# Supplementary Note: Substitutions in a Minibinder Against a DUF4304 Domain-Containing Protein

## The starting design and its footprint

The target was a DUF4304 domain-containing protein from Eubacteriales. The binder was a 93-residue minibinder, changed by substitutions tried in turn on the best design so far, called the reference. The structures and outcomes below were all computed, none measured; they are plausible but untested.

Target sequence: MTKQEFKEFCHEEFTKRGFKKRRNMWYLQGKGLLCGMYLQKSMSEAFYVEYDFFFGDFSNVKKYPTTYDSDVYRRIGVLTKEDKTLTGLIDYELYTPDELRPYFDKAFEEHIMPAIHYGKSCILKEADYYYHLFADDEWEEFLEKLKED

Starting binder sequence: MKFKSLEEVKEFLEANIDDLSKETVVAIILEIFRFLVAAEERDDDDGVEKALKLLVLAASVHPGVASLLPDPFRRYFLRLILGPDPPGDALSS

Computed backbone of the complex, before any changes:
Amino acid sequence: MTKQEFKEFCHEEFTKRGFKKRRNMWYLQGKGLLCGMYLQKSMSEAFYVEYDFFFGDFSNVKKYPTTYDSDVYRRIGVLTKEDKTLTGLIDYELYTPDELRPYFDKAFEEHIMPAIHYGKSCILKEADYYYHLFADDEWEEFLEKLKED
Amino acid sequence: MKFKSLEEVKEFLEANIDDLSKETVVAIILEIFRFLVAAEERDDDDGVEKALKLLVLAASVHPGVASLLPDPFRRYFLRLILGPDPPGDALSS
Repeated sequence: MTKQEFKEFCHEEFTKRGFKKRRNMWYLQGKGLLCGMYLQKSMSEAFYVEYDFFFGDFSNVKKYPTTYDSDVYRRIGVLTKEDKTLTGLIDYELYTPDELRPYFDKAFEEHIMPAIHYGKSCILKEADYYYHLFADDEWEEFLEKLKED
Repeated sequence: MKFKSLEEVKEFLEANIDDLSKETVVAIILEIFRFLVAAEERDDDDGVEKALKLLVLAASVHPGVASLLPDPFRRYFLRLILGPDPPGDALSS
């Protein structure tokens, strides 16, 4: 795909699942957390497709959080064409929509939509799967707070 | 420290790479973040790419400079450059 075709593919994939675009992200409010989809440009003809989680209810906010405000995040993984290595770096020129859709379907069905529907309990169940930038003691405290709900 | 463009930042870094203090590199990184955020808001992928390349260059000048960055920029730098899934192959050994 071209860059523009890739962005249109992502927009279609996000919006068909109920996400709404606001500025440079697509958002969907879930049970006690907001999910934001973000296209992080790389230093090559590639993007990371990130899913960011923001704990809380953002239904009545005037300003939505940015990708840098996420509590936890992960990236949609694809297999490279060259050597079948799992990567978050999507070289969009190498893929068609039909080739990418199974990877998007897998991420949405197994991780993103369950987290939106079930909330922080889903994140707790898969805590080691997500990236975060907490210090070790802050991370443990954060996880304990999630259990209290 | 202020710059008019990312090209001006690049020229300054390349011209002074062996003479920059950690304090000066921190100031340069903060200025690059100003351009990065503006490029992201405009959906300017080329601007984002240029800014990311310059963050990598600045990080190479003083290893460990990220610990000197004020929040939230220290967290932004870690996420973008030093995180578990860095942007492309810019940090190859």

In the starting model, three binder helices and nearby loops met the target. On helix 2, E40 hydrogen-bonded to target Y38 and Y68, while E41 paired with target R23. The loop residue D43 and, on helix 3, D45 and E49 faced target lysines: K7 for D43, K3 and K7 for D45, and K41 for E49. Further along helix 3, L52, K53 and V56 packed on target M43. On helix 4, Y76 lay against Y68, L80 touched target Q40 and Y68, and R79 formed salt bridges with target E50 and D52. The loop after helix 4 added D85, paired with target R75.

## Helix 3, the loop before it, and helix 4

Trial 1 was L52F, on helix 3, and it is predicted to impair binding severely, so the reference stayed as it was. L52 had packed on target S42 and M43, and F52 packed on the same two residues. The listed contacts therefore do not explain the drop; the larger aromatic ring may simply have been too bulky for the space leucine filled.

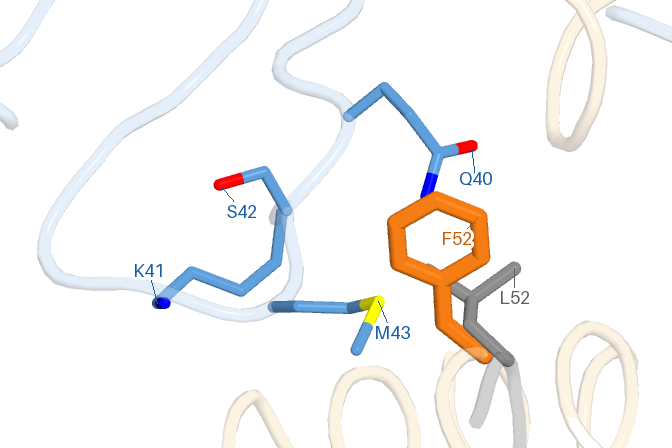
Close-up of L52F with target residues Q40, K41, S42 and M43; the old side chain is gray, the new one orange and the target's residues blue. Each close-up shows one of several predicted models, with close polar atoms joined by dashes; the discussion ignores those that don't recur across predictions.

Trial 2 joined a loop change to a helix 4 change, D43Y/L80I. The pair is expected to hurt binding badly and was not kept. D43 had formed a salt bridge with target K7; Y43 instead packed on target R23 and N24 and hydrogen-bonded to the backbone of R23. I80 still touched target Q40 but no longer Y68, although binder F33 and P72 now did. Loss of a negative charge near a lysine may have contributed, but the trial cannot separate the two substitutions.

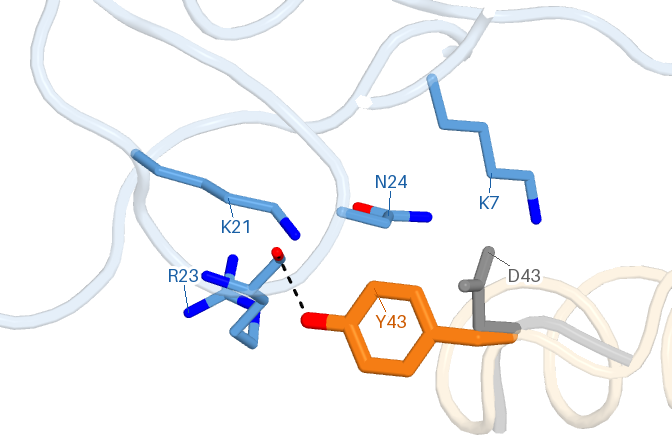
Close-up of D43Y with target residues K7, K21, R23 and N24.

Trial 3, R79E, reversed a charge on helix 4. It came out inferior by the score, and R79 was retained. The arginine had bridged target E50 and D52, hydrogen-bonded to T67 and S70, and packed on Y73. In a shifted pose, E79 paired with target R75 and hydrogen-bonded to target Q40 instead. A likely reason is that a negative side chain could not replace the arginine's attraction to two acidic residues.

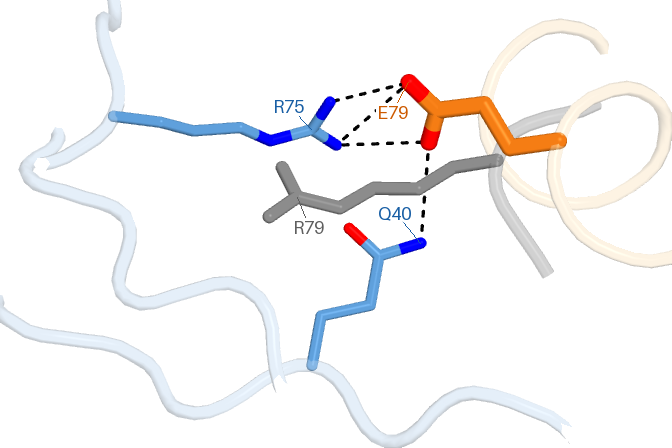
Close-up of R79E with target residues Q40 and R75, the old binder laid onto the new pose.

## Around target Y68 and M43

Trial 4 was Y76R/G83D, one substitution on helix 4 and one in the loop after it. The double change is predicted to improve binding and became the new reference. Y76 had only packed on target Y68; R76 kept that packing, added T67, and hydrogen-bonded to target Q40 and T67. D83 made only a marginal contact with target R75, where G83 had made no steady one. The pose also shifted, bringing binder F33, P72 and F73 onto Y68, while E40 lost its hydrogen bond to Y38. The arginine's added polar contacts may have helped, but its share cannot be isolated from that of G83D.

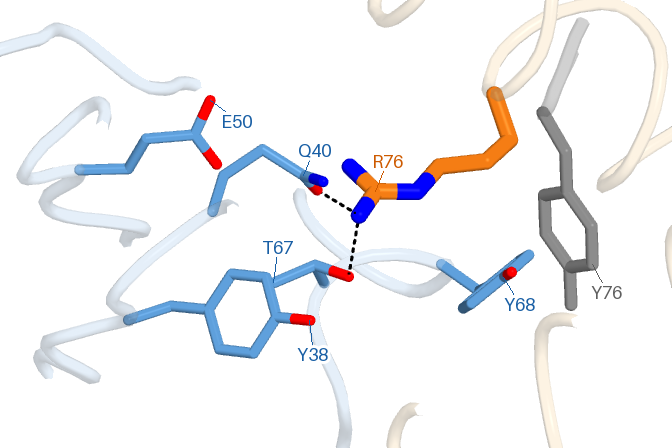
Close-up of Y76R with target residues Y38, Q40, E50, T67 and Y68.

Trial 5 returned to helix 3 with L52Q, which is predicted to bind much worse than the reference, so L52 remained. Q52 gave up the packing on target S42 and M43 for a hydrogen bond to the backbone of K41. Nearby, V48 lost its packing on K41, and the backbone of E40 lost its hydrogen bond to N24. One polar contact probably did not repay the lost greasy packing.

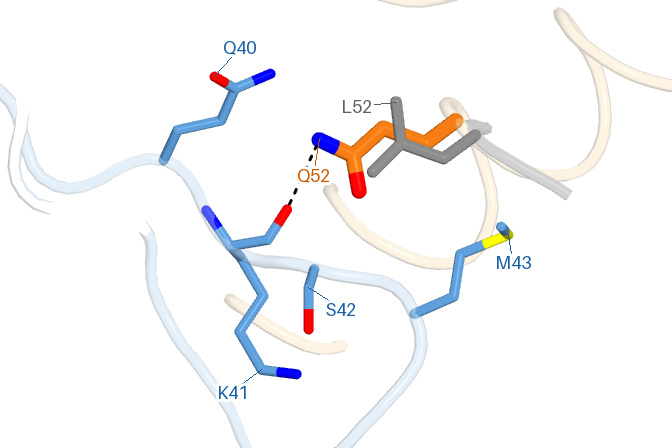
Close-up of L52Q with target residues Q40, K41, S42 and M43.

Trial 6, R76H, is expected to leave binding about where it was, and the reference did not change. H76 still packed on target Y68 and hydrogen-bonded to its backbone, but the arginine's contacts with Q40 and T67 were gone. Elsewhere, E40 regained Y38 while D43 lost its salt bridge with K7. Histidine is also polar and can stack on an aromatic ring, which may be why the exchange cost so little.

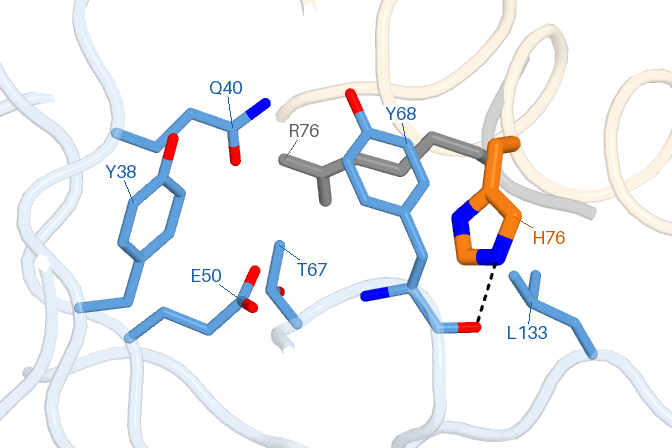
Close-up of R76H with target residues Y38, Q40, E50, T67, Y68 and L133.

Trial 7 was L36I, on helix 2. It underperformed the reference in silico and was dropped. Both side chains only grazed target Y68, so the contacts at position 36 itself explain nothing. Next to it, E40 exchanged its hydrogen bond and packing on Y68 for a hydrogen bond to Y38, and R76 gained a salt bridge with E50. A subtle change in how the helix packed is possible, but the contacts do not show it.

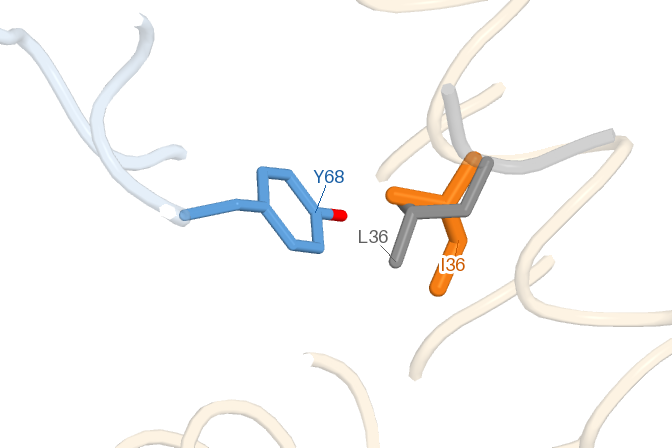
Close-up of L36I with target residue Y68.

## The lysine side and the C-terminal loop

Trial 8 combined D45E on helix 3 with P84L and A90W in the C-terminal loop. The triple change is predicted to impair binding severely, and the reference stood. D45 had bridged target K3 and K7 and packed on K41 and F47; P84 and A90 had made no steady contact. With all three substitutions the model reached no trustworthy placement of the binder, so no new contacts can be read and no single change can be blamed.

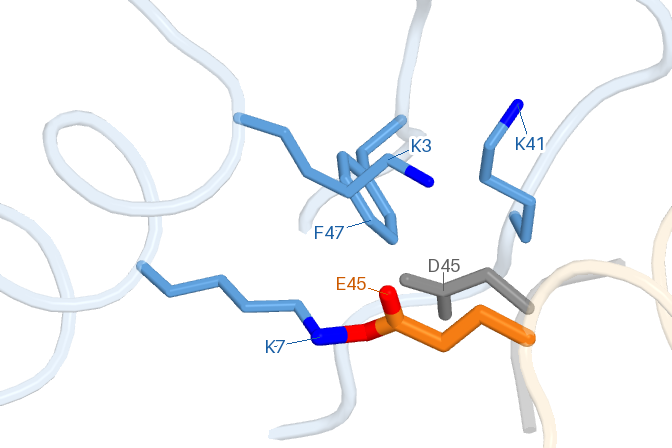
Close-up of D45E with target residues K3, K7, K41 and F47.

Trial 9 was L36I/V56A/A90R, and this trio too is predicted to bind worse, so it was set aside. I36 again only grazed target Y68. On helix 3, V56 had packed on target M43, whereas the smaller A56 scarcely reached it. R90 gained packing on target Y129, and binder D46 gained a salt bridge with K3. The new contacts evidently did not make up the difference; the thinner packing on M43 may be part of the cause, as may L36I, which had also scored worse alone.

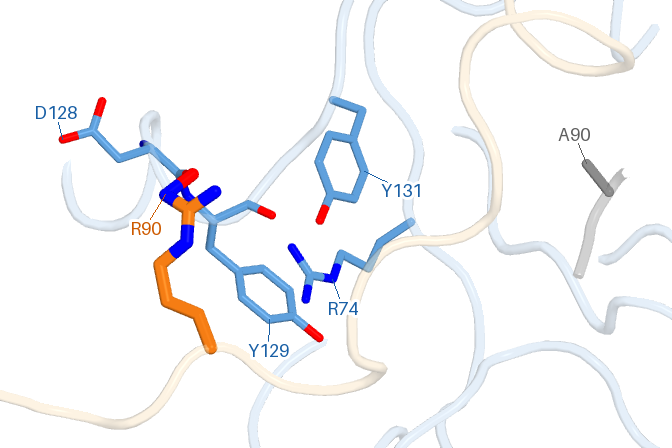
Close-up of A90R with target residues R74, D128, Y129 and Y131, the old binder laid onto the new pose.

Trial 10, R76K/R79D/D85E, changed two helix 4 residues and one in the loop. It was a near tie by the score, and the reference was kept. D79 lost the arginine's salt bridges with target E50 and D52 but still packed on Y73 and hydrogen-bonded to it. K76 held T67 and Y68 and formed a salt bridge with E50. E85 lost the packing on Y131 that D85 had made. The positive charge of K76 may have offset part of what was lost at position 79.

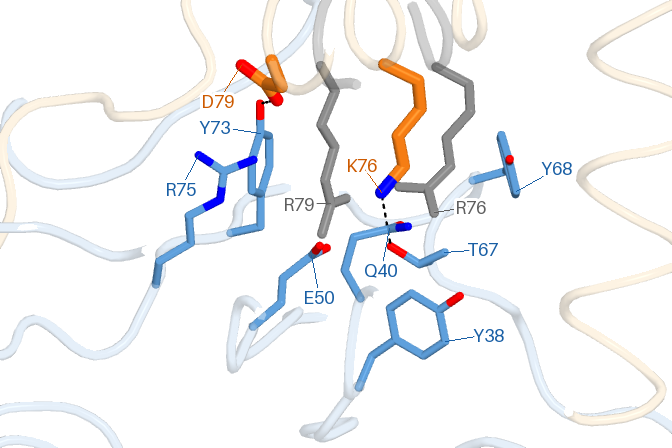
Close-up of R79D and R76K with target residues Y38, Q40, E50, T67, Y68, Y73 and R75.

Trial 11 was D43E, alone, in the loop before helix 3. It outperformed the reference in silico and replaced it. D43 had paired with target K7; E43 paired with K21 instead and packed on N24. Glutamate keeps the negative charge on a longer side chain, which plausibly let it serve a different lysine, while D45 still covered K7.

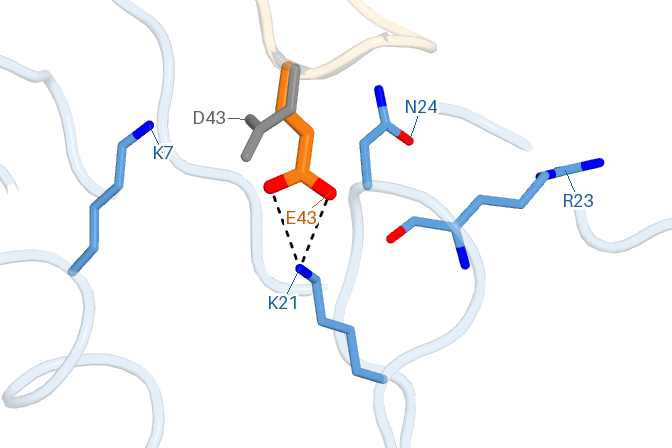
Close-up of D43E with target residues K7, K21, R23 and N24.

## Helix 2 against Y68

Trial 12, V37I, is predicted to make essentially no difference, so V37 stayed for the time being. Both side chains packed on target Y68. They are similar in size and greasiness, which fits the flat result.

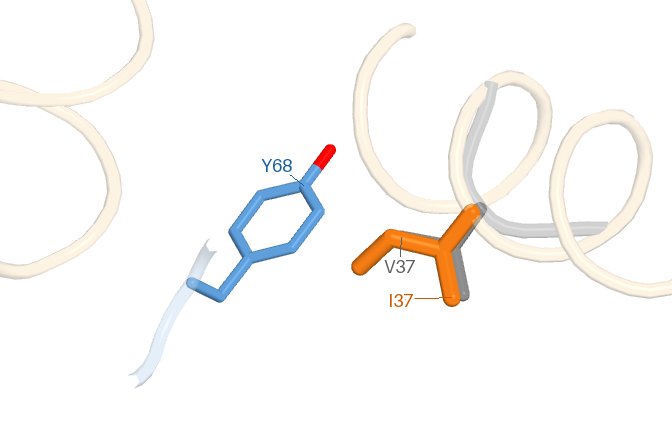
Close-up of V37I with target residue Y68.

Trial 13 tested E40Q by itself, and again binding is expected to hold steady, with no change of reference. Q40 kept E40's contacts with target N24 and Y68 and added hydrogen bonds to target Y38 and Q40, but binder F73 lost its packing on Y68. The gains and the loss may have roughly cancelled.

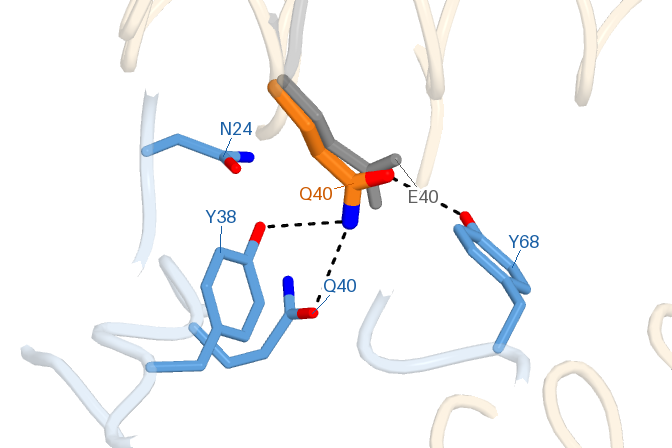
Close-up of E40Q with target residues N24, Y38, Q40 and Y68.

Trial 14 put both helix 2 substitutions together with one in a distant loop, D19T/V37I/E40Q. The combination is predicted to bind better and became the reference. I37 packed on target Y68, and Q40 made the same hydrogen bonds as in trial 13 while also packing on Y38. Position 19 touched nothing steadily before or after. The pose shifted: R79 gave up its salt bridges with E50 and D52 and packed on Y131, while binder R75 reached F134. Since V37I and E40Q were each neutral alone, the gain may lie in their combination or in D19T; the contacts do not settle which.

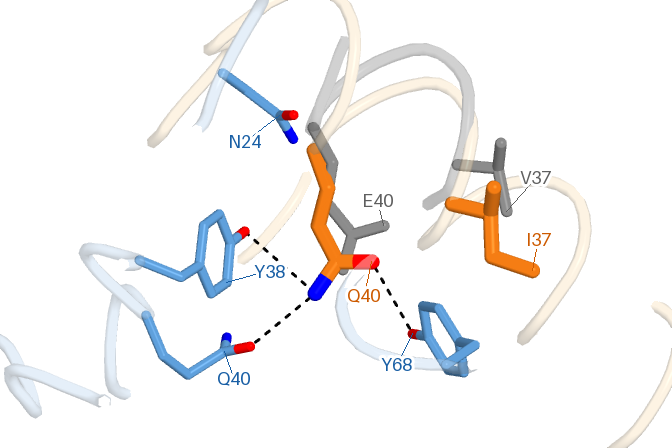
Close-up of E40Q and V37I with target residues N24, Y38, Q40 and Y68.

## Helices 3 and 4 on the shifted pose

Trial 15 was L52Q/R79Q/I81V, which is expected to hurt binding; the reference held. Q52 kept some packing on M43 and hydrogen-bonded to the backbone of K41, but lost S42. Q79 hydrogen-bonded to target Q40 and E50 while losing the arginine's packing on Y131 and L133. Position 81 made no steady contact with either residue. Less packing at positions 52 and 79 is a reasonable explanation, though the two cannot be weighed separately.

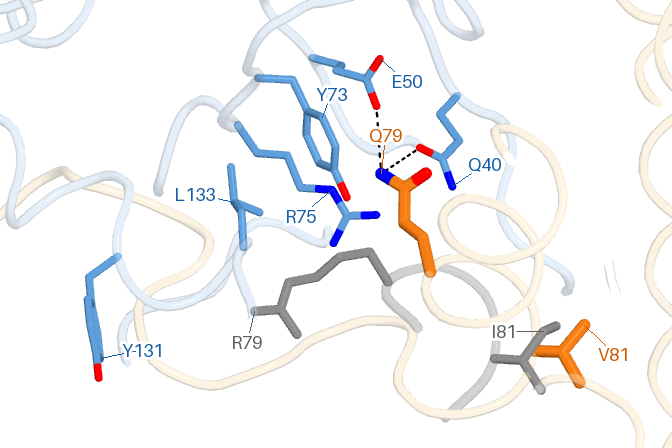
Close-up of R79Q and I81V with target residues Q40, E50, Y73, R75, Y131 and L133.

Trial 16 paired L52Q with a loop change, D85G, and proved inferior by the score, leaving the reference in place. Q52 hydrogen-bonded to target Q40 and the backbone of K41 but lost its packing on S42 and M43. G85, with no side chain, lost D85's contacts with target T87 and G88. The pose shifted, and R79 recovered its salt bridges with E50 and D52, yet this did not rescue the score. Lost contacts at both positions may have contributed.

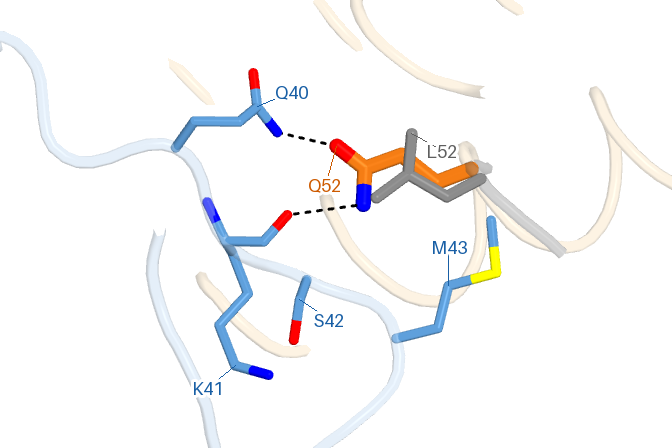
Close-up of L52Q with target residues Q40, K41, S42 and M43.

Trial 17, E43R/L52N/F73Q, is predicted to impair binding severely and was not adopted. In the reference, E43 paired with target K21, L52 packed on S42 and M43, and F73 packed on Y68. The altered binder could not be placed reliably, so its contacts are unknown. Putting a positive charge near K21 and polar groups at two greasy positions would be expected to hurt, but the trial does not apportion the damage.

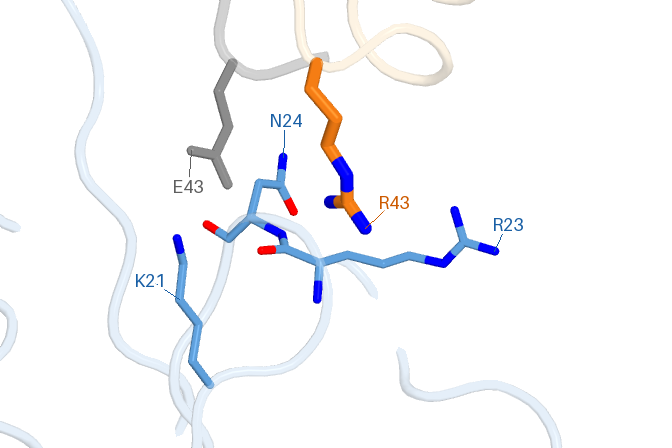
Close-up of E43R with target residues K21, R23 and N24.

## The final design

The best design was the one from trial 14, carrying D19T, V37I, E40Q, D43E, Y76R and G83D relative to the start. It is predicted to bind far better than the starting design, and its interface was modelled with confidence.

Final binder sequence: MKFKSLEEVKEFLEANIDTLSKETVVAIILEIFRFLIAAQEREDDDGVEKALKLLVLAASVHPGVASLLPDPFRRRFLRLILDPDPPGDALSS

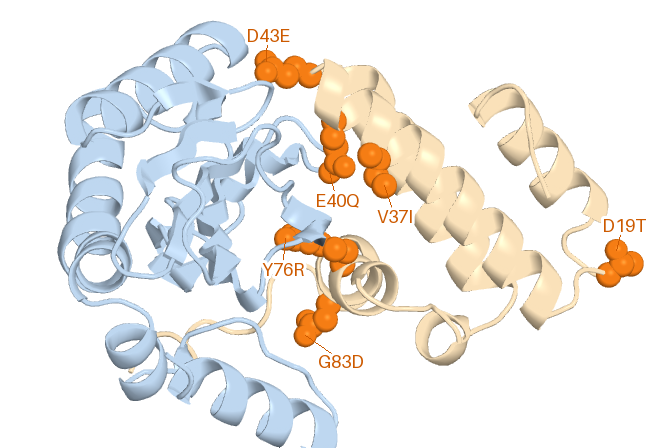
The whole final complex, with the target in pale blue, the binder in pale orange, and the side chains that differ from the start as orange spheres.

## What this target wants from a binder

The predictions favor a greasy cluster around target Y68, built in the final model from F33, I37, P72 and F73. Valine and isoleucine appeared interchangeable at position 37 when tested alone. Beside them, position 40 tolerated glutamate or glutamine, with glutamine reaching more polar partners.

The clearest lesson concerns position 52, which faces S42 and M43. Leucine was favored: phenylalanine and glutamine each scored far worse alone, and every combination replacing leucine also lost. V56 supports the same patch, and trimming it to alanine looks unwise, although that was tried only alongside other substitutions.

Target lysines K3, K7, K21 and K41 call for acidic side chains. In the final model D45, E43 and E49 supply them, and at position 43 glutamate was favored over aspartate. Tyrosine or arginine there appeared only in losing combinations.

Target E50 and D52 favor a positive charge from helix 4. In the final model R76 bridges both, while R79 packs on Y73, Y131 and L133. Histidine at position 76 was about neutral, so arginine is not strictly required there. Glutamate at position 79 hurt when tried alone, whereas aspartate was tolerated with lysine at position 76. In the loop beyond, D85 is worth keeping for T87 and G88, though its loss was seen only together with L52Q. Finally, L36 is best left alone: isoleucine was predicted to be worse there, for reasons the contacts do not reveal.